Student: The target is the lysozyme inhibitor LprI N-terminal domain-containing protein from Limnohabitans, possibly just one domain of it.

Target sequence: MKRCALAALTALSTTWLCAQSLVGEPEFIRLQREAVASQRAEVMAVYQEEAKACWQKFAVNACLSNARKTRRAALEPLRQQDLLLNAQERQWRTEQRDLRLQGKQTGQPNPP

Starting nanobody: EVQLVESGGGLVQAGGSLRLSCVASGITISGNAMAWYRQPPGNERDWVATISGGMLFYADSVKGRFTVSRDNAKNTLYLQMNSLEPEDTATYYCWDRNNDIWGQGTLVTVSS

A model of the two together, with the target as the first chain:
């Protein structure tokens, strides 16, 4: 079981150790995915307002093209975060499987 | 011949309802971005509503009262106008953004 180290470490070091001990846990992954989903919804809401404003303009097509480019740029870091969370979840599951197999060395291995 | 033809305009009392139709011939409007604009007497043309992809957009002055929709089988764009106000008096035009084609307009007069 991973726990935060609260000894006489700097605030930055203490924050890093707490974040490291929570990485990959299902609750941490769930909370981060919810944060990404919330940010994605905000990006889409901003896009819809920008697109709505474009219809009042003379150059509707150019306005819409720029709004789509802005949306893509805002969504890319969120996509990268999702990929990172996928990798962290895989690592956690692998670690839990290894720990379960080690904890069952006096008994039967757990099937995959 | 490629054209858009609006219909359904007329005289209506405040609080009443009208449904405008925009029938396309010579082109297929399915999947196109389509919009309604209106030109009040003596004023410039204003954007009213848009159907584009899976999105619907409305000018603030008509949101909640007007609904834009499309019937692909009839190749027809609709504008349902409810709770009409005298300020809604205008000539209403449909526009196909993809083909840059306007209809001839239909007059809506809302009396007090």
């Amino acid at each position: 079981m991973k726990r935060c180290a609260l000894a006489a470490l700097t605030a930055l070091s203490t924050t890093w150790l707490c974040a490291q001990s929570l990485v990959g846990e299902p609750e941490f992954i769930r909370l981060q995915r919810e944060a990404v989903a919330s940010q994605r919804a905000e990006v889409m809401a901003v896009y819809q307002e920008e697109a709505k404003a474009c219809w009042q303009k003379f150059a509707v097509n150019a306005c819409l093209s720029n709004a789509r480019k802005t949306r893509r740029a805002a969504l890319e870091p969120l996509r990268q975060q999702d990929l990172l969370l996928n990798a962290q979840e895989r690592q956690w599951r692998t670690e839990q499987r290894d720990l379960r197999l080690q904890g069952k060395q006096t008994g039967q291995p757990n099937p995959p | 011949e490629v054209q858009l033809v609006e219909s359904g305009g007329g005289l209506v009392q405040a609080g009443g309802s009208l449904r405008l139709s925009c029938v396309a011939s010579g082109i297929t409007i399915s999947g196109n971005a389509m919009a309604w604009y209106r030109q009040p007497p003596g004023n410039e043309r204003d954007w009213v509503a848009t159907i584009s992809g899976g999105m619907l957009f409305y000018a603030d002055s008509v949101k909640g009262r007007f609904t834009v929709s499309r019937d692909n089988a009839k190749n027809t764009l609709y504008l349902q106008m409810n709770s009409l106000e005298p300020e809604d008096t205008a000539t209403y035009y449909c526009w196909d953004r993809n083909n840059d084609i306007w209809g001839q307009g239909t007059l809506v007069t809302v009396s007090s």

Tutor: All structures and binding outcomes here are computational predictions, and none has been measured.

Student: Numbering sequentially along each chain, the first candidate has T50→V in the binder's CDR2. How does it fare?

Tutor: It is a predicted loss. T50 rests against the target's W55, and with valine no reliable binding pose emerges. Valine has nearly threonine's shape but lacks its hydroxyl, so that polar group may matter.

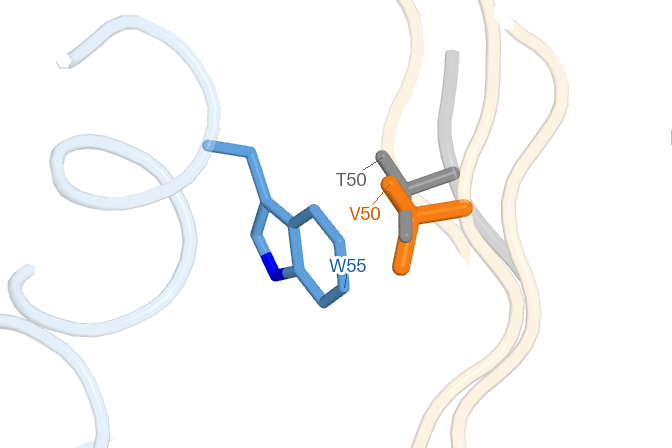
T50→V beside target W55, with the old side chain gray, the new one orange and target residues blue. In every panel, a dashed line is a polar contact in that particular model; the description keeps to bonds found in a majority of the models.

Student: What about T50→M?

Tutor: That also ranks worse, and the complex is again uncertain. Methionine drops the hydroxyl and adds length, perhaps more than fits beside target W55.

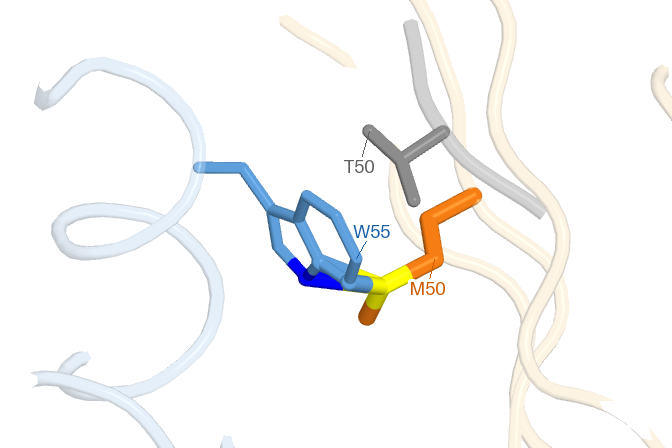
T50→M beside target W55.

Student: And M55→F, further along CDR2?

Tutor: It ranks about the same. The binder's M55 touches target Y47, while phenylalanine also reaches target M44 and Q48. The broader contact brings no predicted advantage, so the starting design remains our template, the best so far.

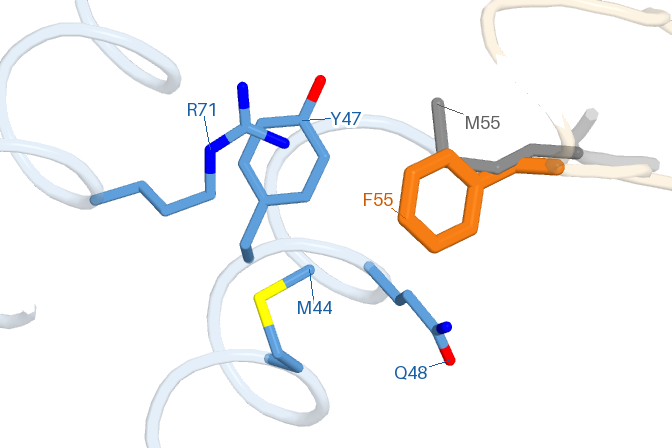
M55→F with target M44, Y47, Q48 and R71.

Student: Suppose M55→R comes with G54→T.

Tutor: The pair is expected to hurt, and yields no dependable pose. Binder G54 has no steady target contact, but glycine may allow a turn that threonine resists. Arginine replaces the hydrophobic contact with target Y47 and brings positive charge near target R71. Either swap could be responsible.

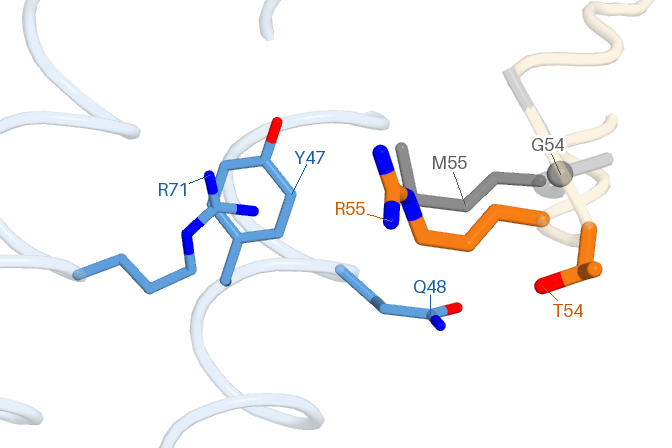
G54→T and M55→R with target Y47, Q48 and R71.

Student: In CDR3, what do R97→Y and N98→D do?

Tutor: They give a predicted gain and become the template. Binder R97 lies against target W55, N61 and L64 and hydrogen-bonds to N61, but sits near the like charge of target R68. Tyrosine keeps those contacts, adds target V60 and removes the charge clash. Binder residue 98 has no steady contact before or after, though aspartate could suit the positive surroundings. Their contributions can't be separated.

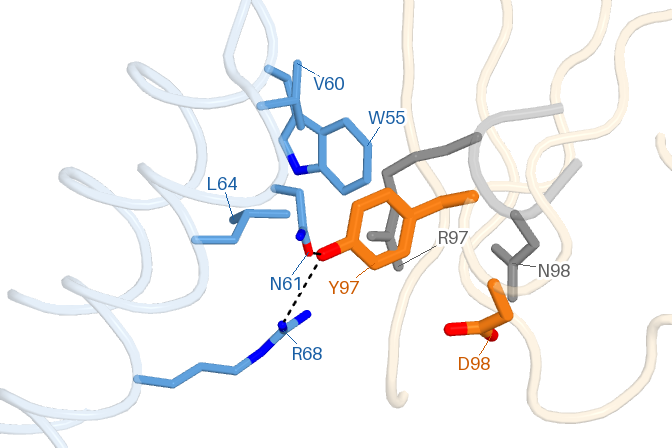
R97→Y and N98→D with target W55, V60, N61, L64 and R68.

Student: From there, how about F57→H with Y97→L?

Tutor: A large predicted loss, with no trustworthy pose. In CDR2, F57 covers target Q48, A51, K52 and W55, and histidine is smaller and more polar. Leucine at 97 cannot make tyrosine's side-chain hydrogen bond to target N61. Both changes may weaken the fit.

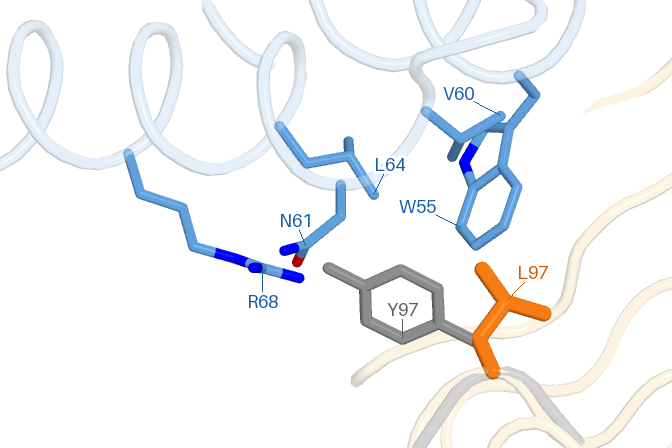
Y97→L overlaid on the template's pose, with target W55, V60, N61, L64 and R68.

Student: The next candidate combines A33→S in CDR1 with T50→I, F57→Y and W95→Y.

Tutor: It ranks far worse, and its placement is unresolved. All four original residues touch target W55, with CDR3's W95 also meeting target V60. Adding hydroxyls at 33, 57 and 95 while removing one at 50 may disrupt the pocket around that tryptophan, but no swap can be singled out.

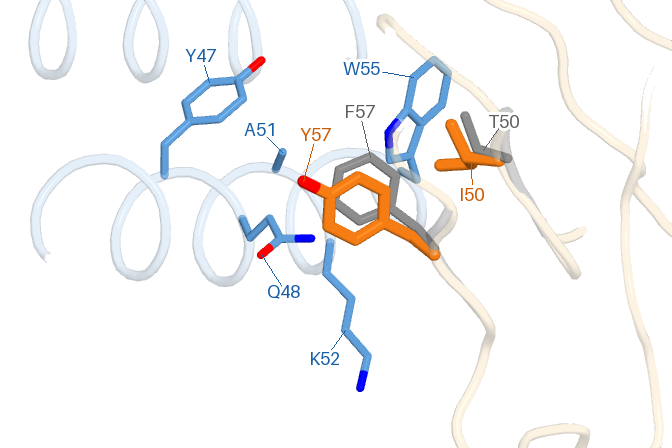
T50→I and F57→Y overlaid on the template's pose, with target Y47, Q48, A51, K52 and W55.

Student: What does T50→E do alone?

Tutor: It is expected to hurt badly, leaving no convincing complex. Glutamate probably pushes a longer, charged group into a sheltered spot against target W55, where shedding water is costly.

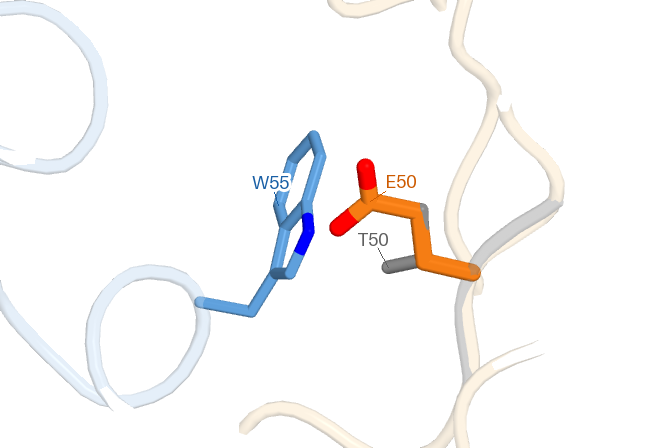
T50→E overlaid on the template's pose, beside target W55.

Student: And Y58→G in CDR2?

Tutor: The ranking is essentially unchanged, so the template stays. Binder residue 58 only grazes target K52 either way, which suggests its ring contributes little. Binder W95 loses contact with target V60, at no evident cost.

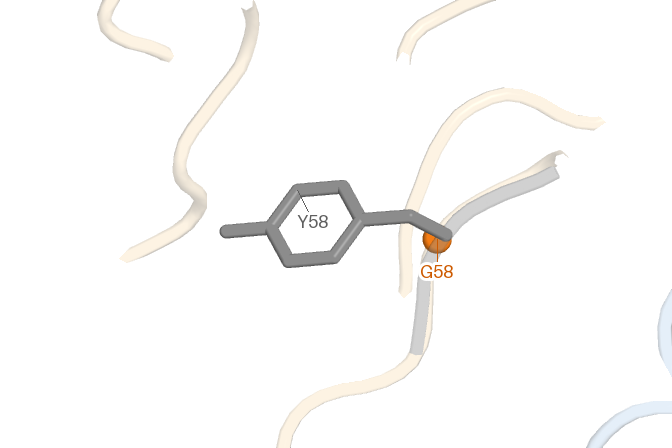
Y58→G, with no target residue close enough to draw.

Student: What if A33→L, F57→L, W95→F and Y97→L come together?

Tutor: That is a predicted loss, without a settled pose. The set adds bulk at 33, shrinks the other side chains around target W55 and gives up Y97's hydrogen bond to target N61. Hydrophobicity alone seems insufficient, though the individual effects are unknown.

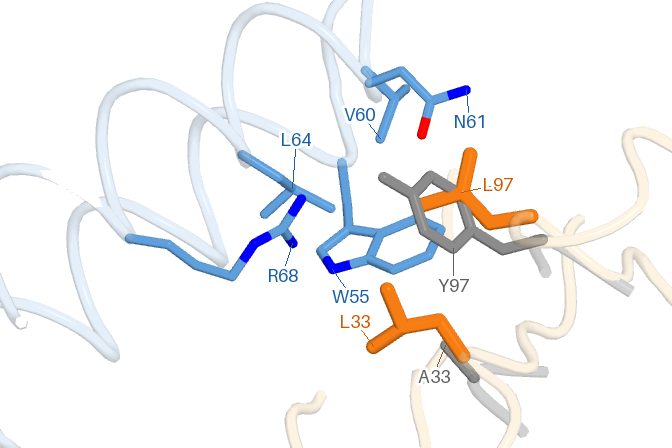
A33→L and Y97→L with target W55, V60, N61, L64 and R68.

Student: And A33→L with Y97→F?

Tutor: This ranks much worse, and the binder finds no clear position. Phenylalanine keeps the ring but lacks the hydroxyl available for bonding to target N61, while leucine may crowd target W55 where alanine fits. Either could explain it.

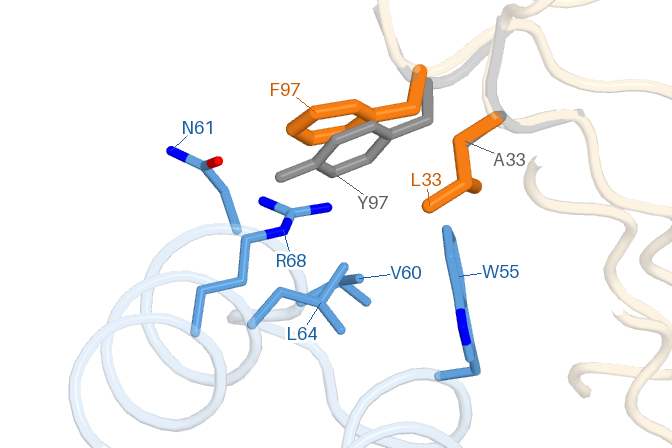
A33→L and Y97→F overlaid on the template's pose, with target W55, V60, N61, L64 and R68.

Student: How about A33→S, A35→T, F57→Y and Y97→L?

Tutor: Another large predicted loss, with the pose in doubt. In CDR1, A33 contacts target W55 and A35 just brushes it. Those positions and 57 all become more polar, while 97 loses its ring and hydroxyl. The blame can't be divided.

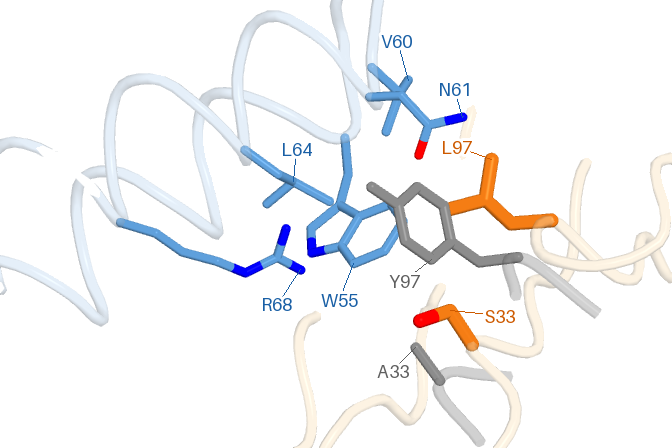
A33→S and Y97→L with target W55, V60, N61, L64 and R68.

Student: What happens with a positive charge at 50, T50→K?

Tutor: It ranks far worse and has no credible pose. Since glutamate and methionine also lose ground, the space beside target W55 seems unsuited to long side chains, particularly charged ones.

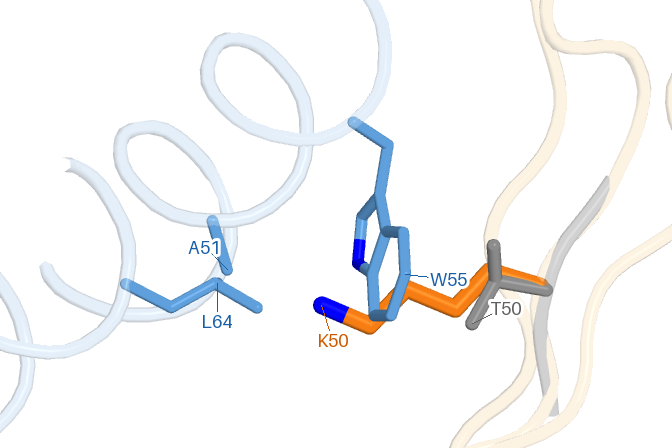
T50→K overlaid on the template's pose, with target A51, W55 and L64.

Student: And S52→E in CDR2?

Tutor: This is expected to help, and it becomes the template. Binder S52 has no steady contact. Glutamate forms salt bridges with target R68 and R71, and both touches and hydrogen-bonds to target Y47. Binder D98 now pairs with R68 too, while Y97 reaches that arginine and bonds to the backbone of target N61.

Some contacts lapse: binder A33 with target W55, binder W47 with target K52, and binder Y37's hydrogen bond to the W55 backbone. Matching the arginines' charge apparently outweighs them.

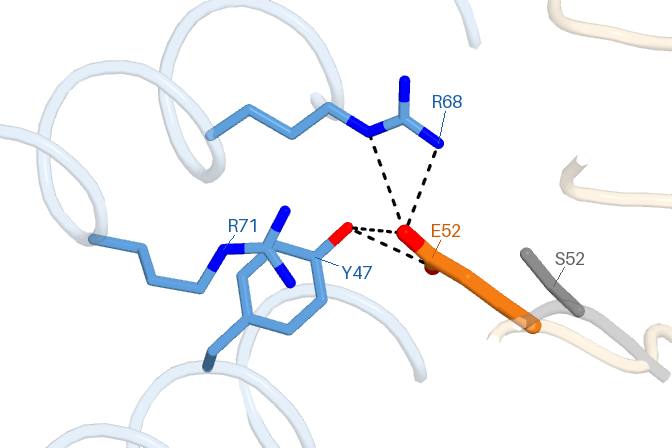
S52→E with target Y47, R68 and R71.

Student: The next candidate has A35→V, T50→S, M55→I and F57→L.

Tutor: It ranks better, and all four swaps enter the template. Binder V35 keeps alanine's contact with target W55, using a larger hydrophobic group. S50 still touches that tryptophan and now hydrogen-bonds to it. I55 adds target M44 to methionine's contacts with Y47 and Q48. L57 retains target Q48, A51 and K52 but lets go of W55.

The lapsed contacts of binder A33, Y37 and W47 also return. The tryptophan may sit more comfortably in the reshaped pocket, but the credit belongs to the set.

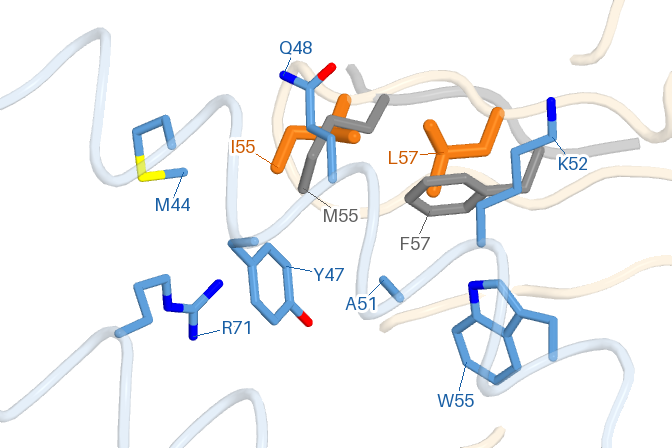
M55→I and F57→L with target M44, Y47, Q48, A51, K52, W55 and R71.

Student: What does Y97→K do to that template?

Tutor: It brings a large predicted loss, and no firm pose remains. Tyrosine spans target W55, V60, N61, L64 and R68, hydrogen-bonding to N61. Lysine gives up the ring and restores positive charge near R68, probably reviving the repulsion suggested for the original arginine.

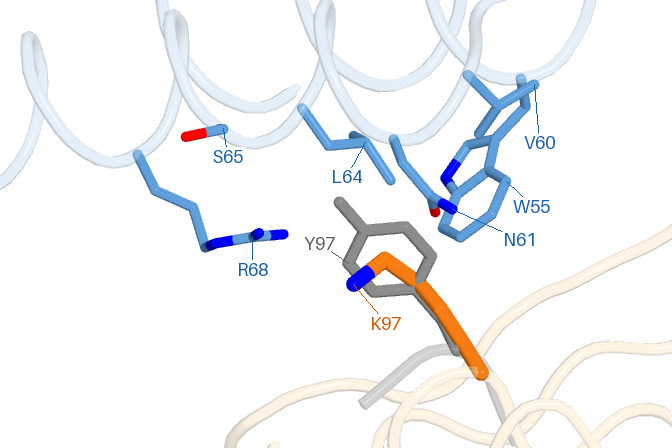
Y97→K with target W55, V60, N61, L64, S65 and R68.

Student: And L57→I?

Tutor: It ranks worse. Isoleucine keeps contact with target Q48 and K52 but loses A51. It branches closer to the backbone than leucine does, so it may fill the shallow space over that alanine less well.

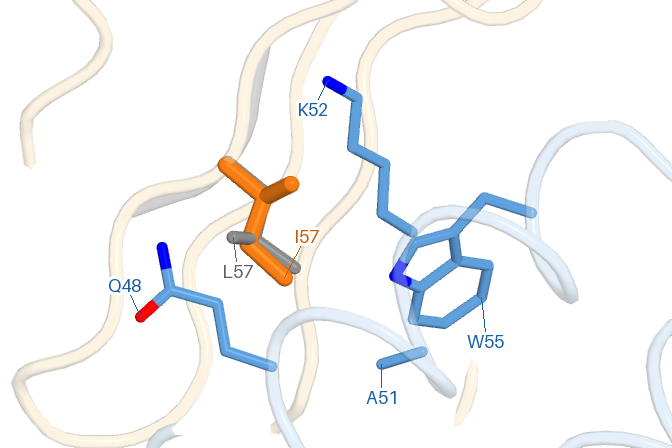
L57→I with target Q48, A51, K52 and W55.

Student: What about L57→E?

Tutor: That is expected to hurt greatly, and the binding mode becomes unclear. Although target K52 offers an opposite charge, this position seems to need nonpolar contact with target A51 and the carbon stems of Q48 and K52.

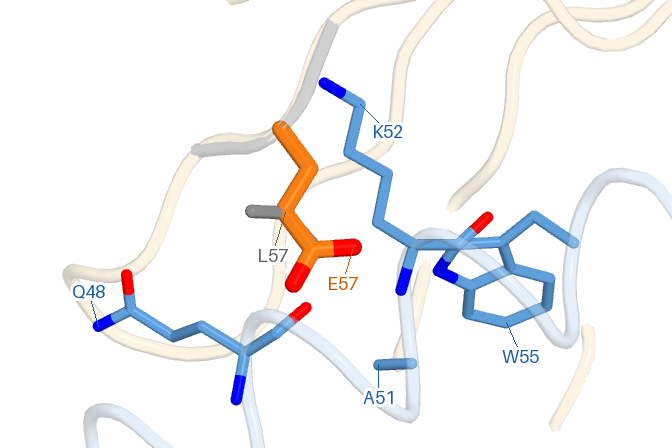
L57→E overlaid on the template's pose, with target Q48, A51, K52 and W55.

Student: And S50→P, I55→P, Y58→G and Y97→W together?

Tutor: They rank far worse, with no reliable complex. Proline removes S50's hydrogen bond to target W55 and replaces I55's side chain against target M44, Y47 and Q48, possibly distorting CDR2 as well. Tryptophan may be too bulky near target N61. Y58→G was neutral alone on an earlier template, so the others are likelier causes.

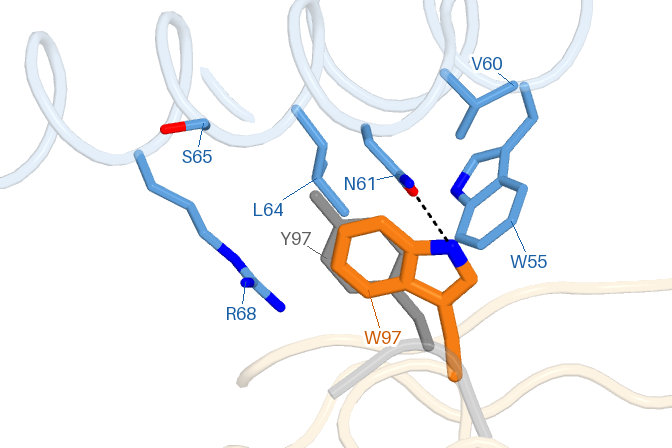
Y97→W with target W55, V60, N61, L64, S65 and R68.

Student: Which design is best overall?

Tutor: The one carrying A35→V, T50→S, S52→E, M55→I, F57→L, R97→Y and N98→D. It ranks far better than the start, and its predicted interface is moderately confident.

Final sequence: EVQLVESGGGLVQAGGSLRLSCVASGITISGNAMVWYRQPPGNERDWVASIEGGILLYADSVKGRFTVSRDNAKNTLYLQMNSLEPEDTATYYCWDYDNDIWGQGTLVTVSS

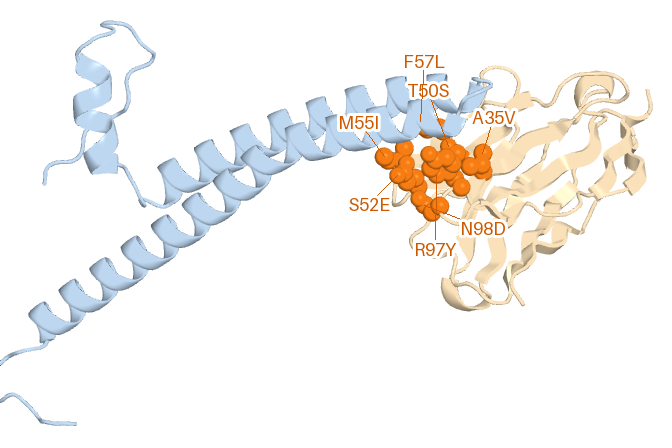
The final complex, with the target pale blue, the binder pale orange and the changed side chains as orange spheres.

Student: So what does this target want from a binder?

Tutor: The predictions favor a close-fitting pocket for W55 on the target's helical surface. Binder A33, V35, W47, S50, W95 and Y97 line it, and framework Y37 hydrogen-bonds to that residue's backbone. Position 50 appears to need a small side chain with a hydroxyl. Tyrosine suits 97, offering a ring for target V60 and L64 and a hydrogen bond to N61.

Around that pocket, the models favor hydrophobic residues at binder 55 and 57, covering the target from M44 to K52, with leucine ahead of isoleucine at 57. They also favor acidic partners for the target's positive charges: binder E52 for R68 and R71, D98 for R68, and framework D60 for K52.

They argue against valine or long or charged residues at 50, negative charge at 57 and positive charge at 97. Changing binder A33 or W95, or adding prolines to CDR2, also looks risky, though that evidence comes only from combined swaps.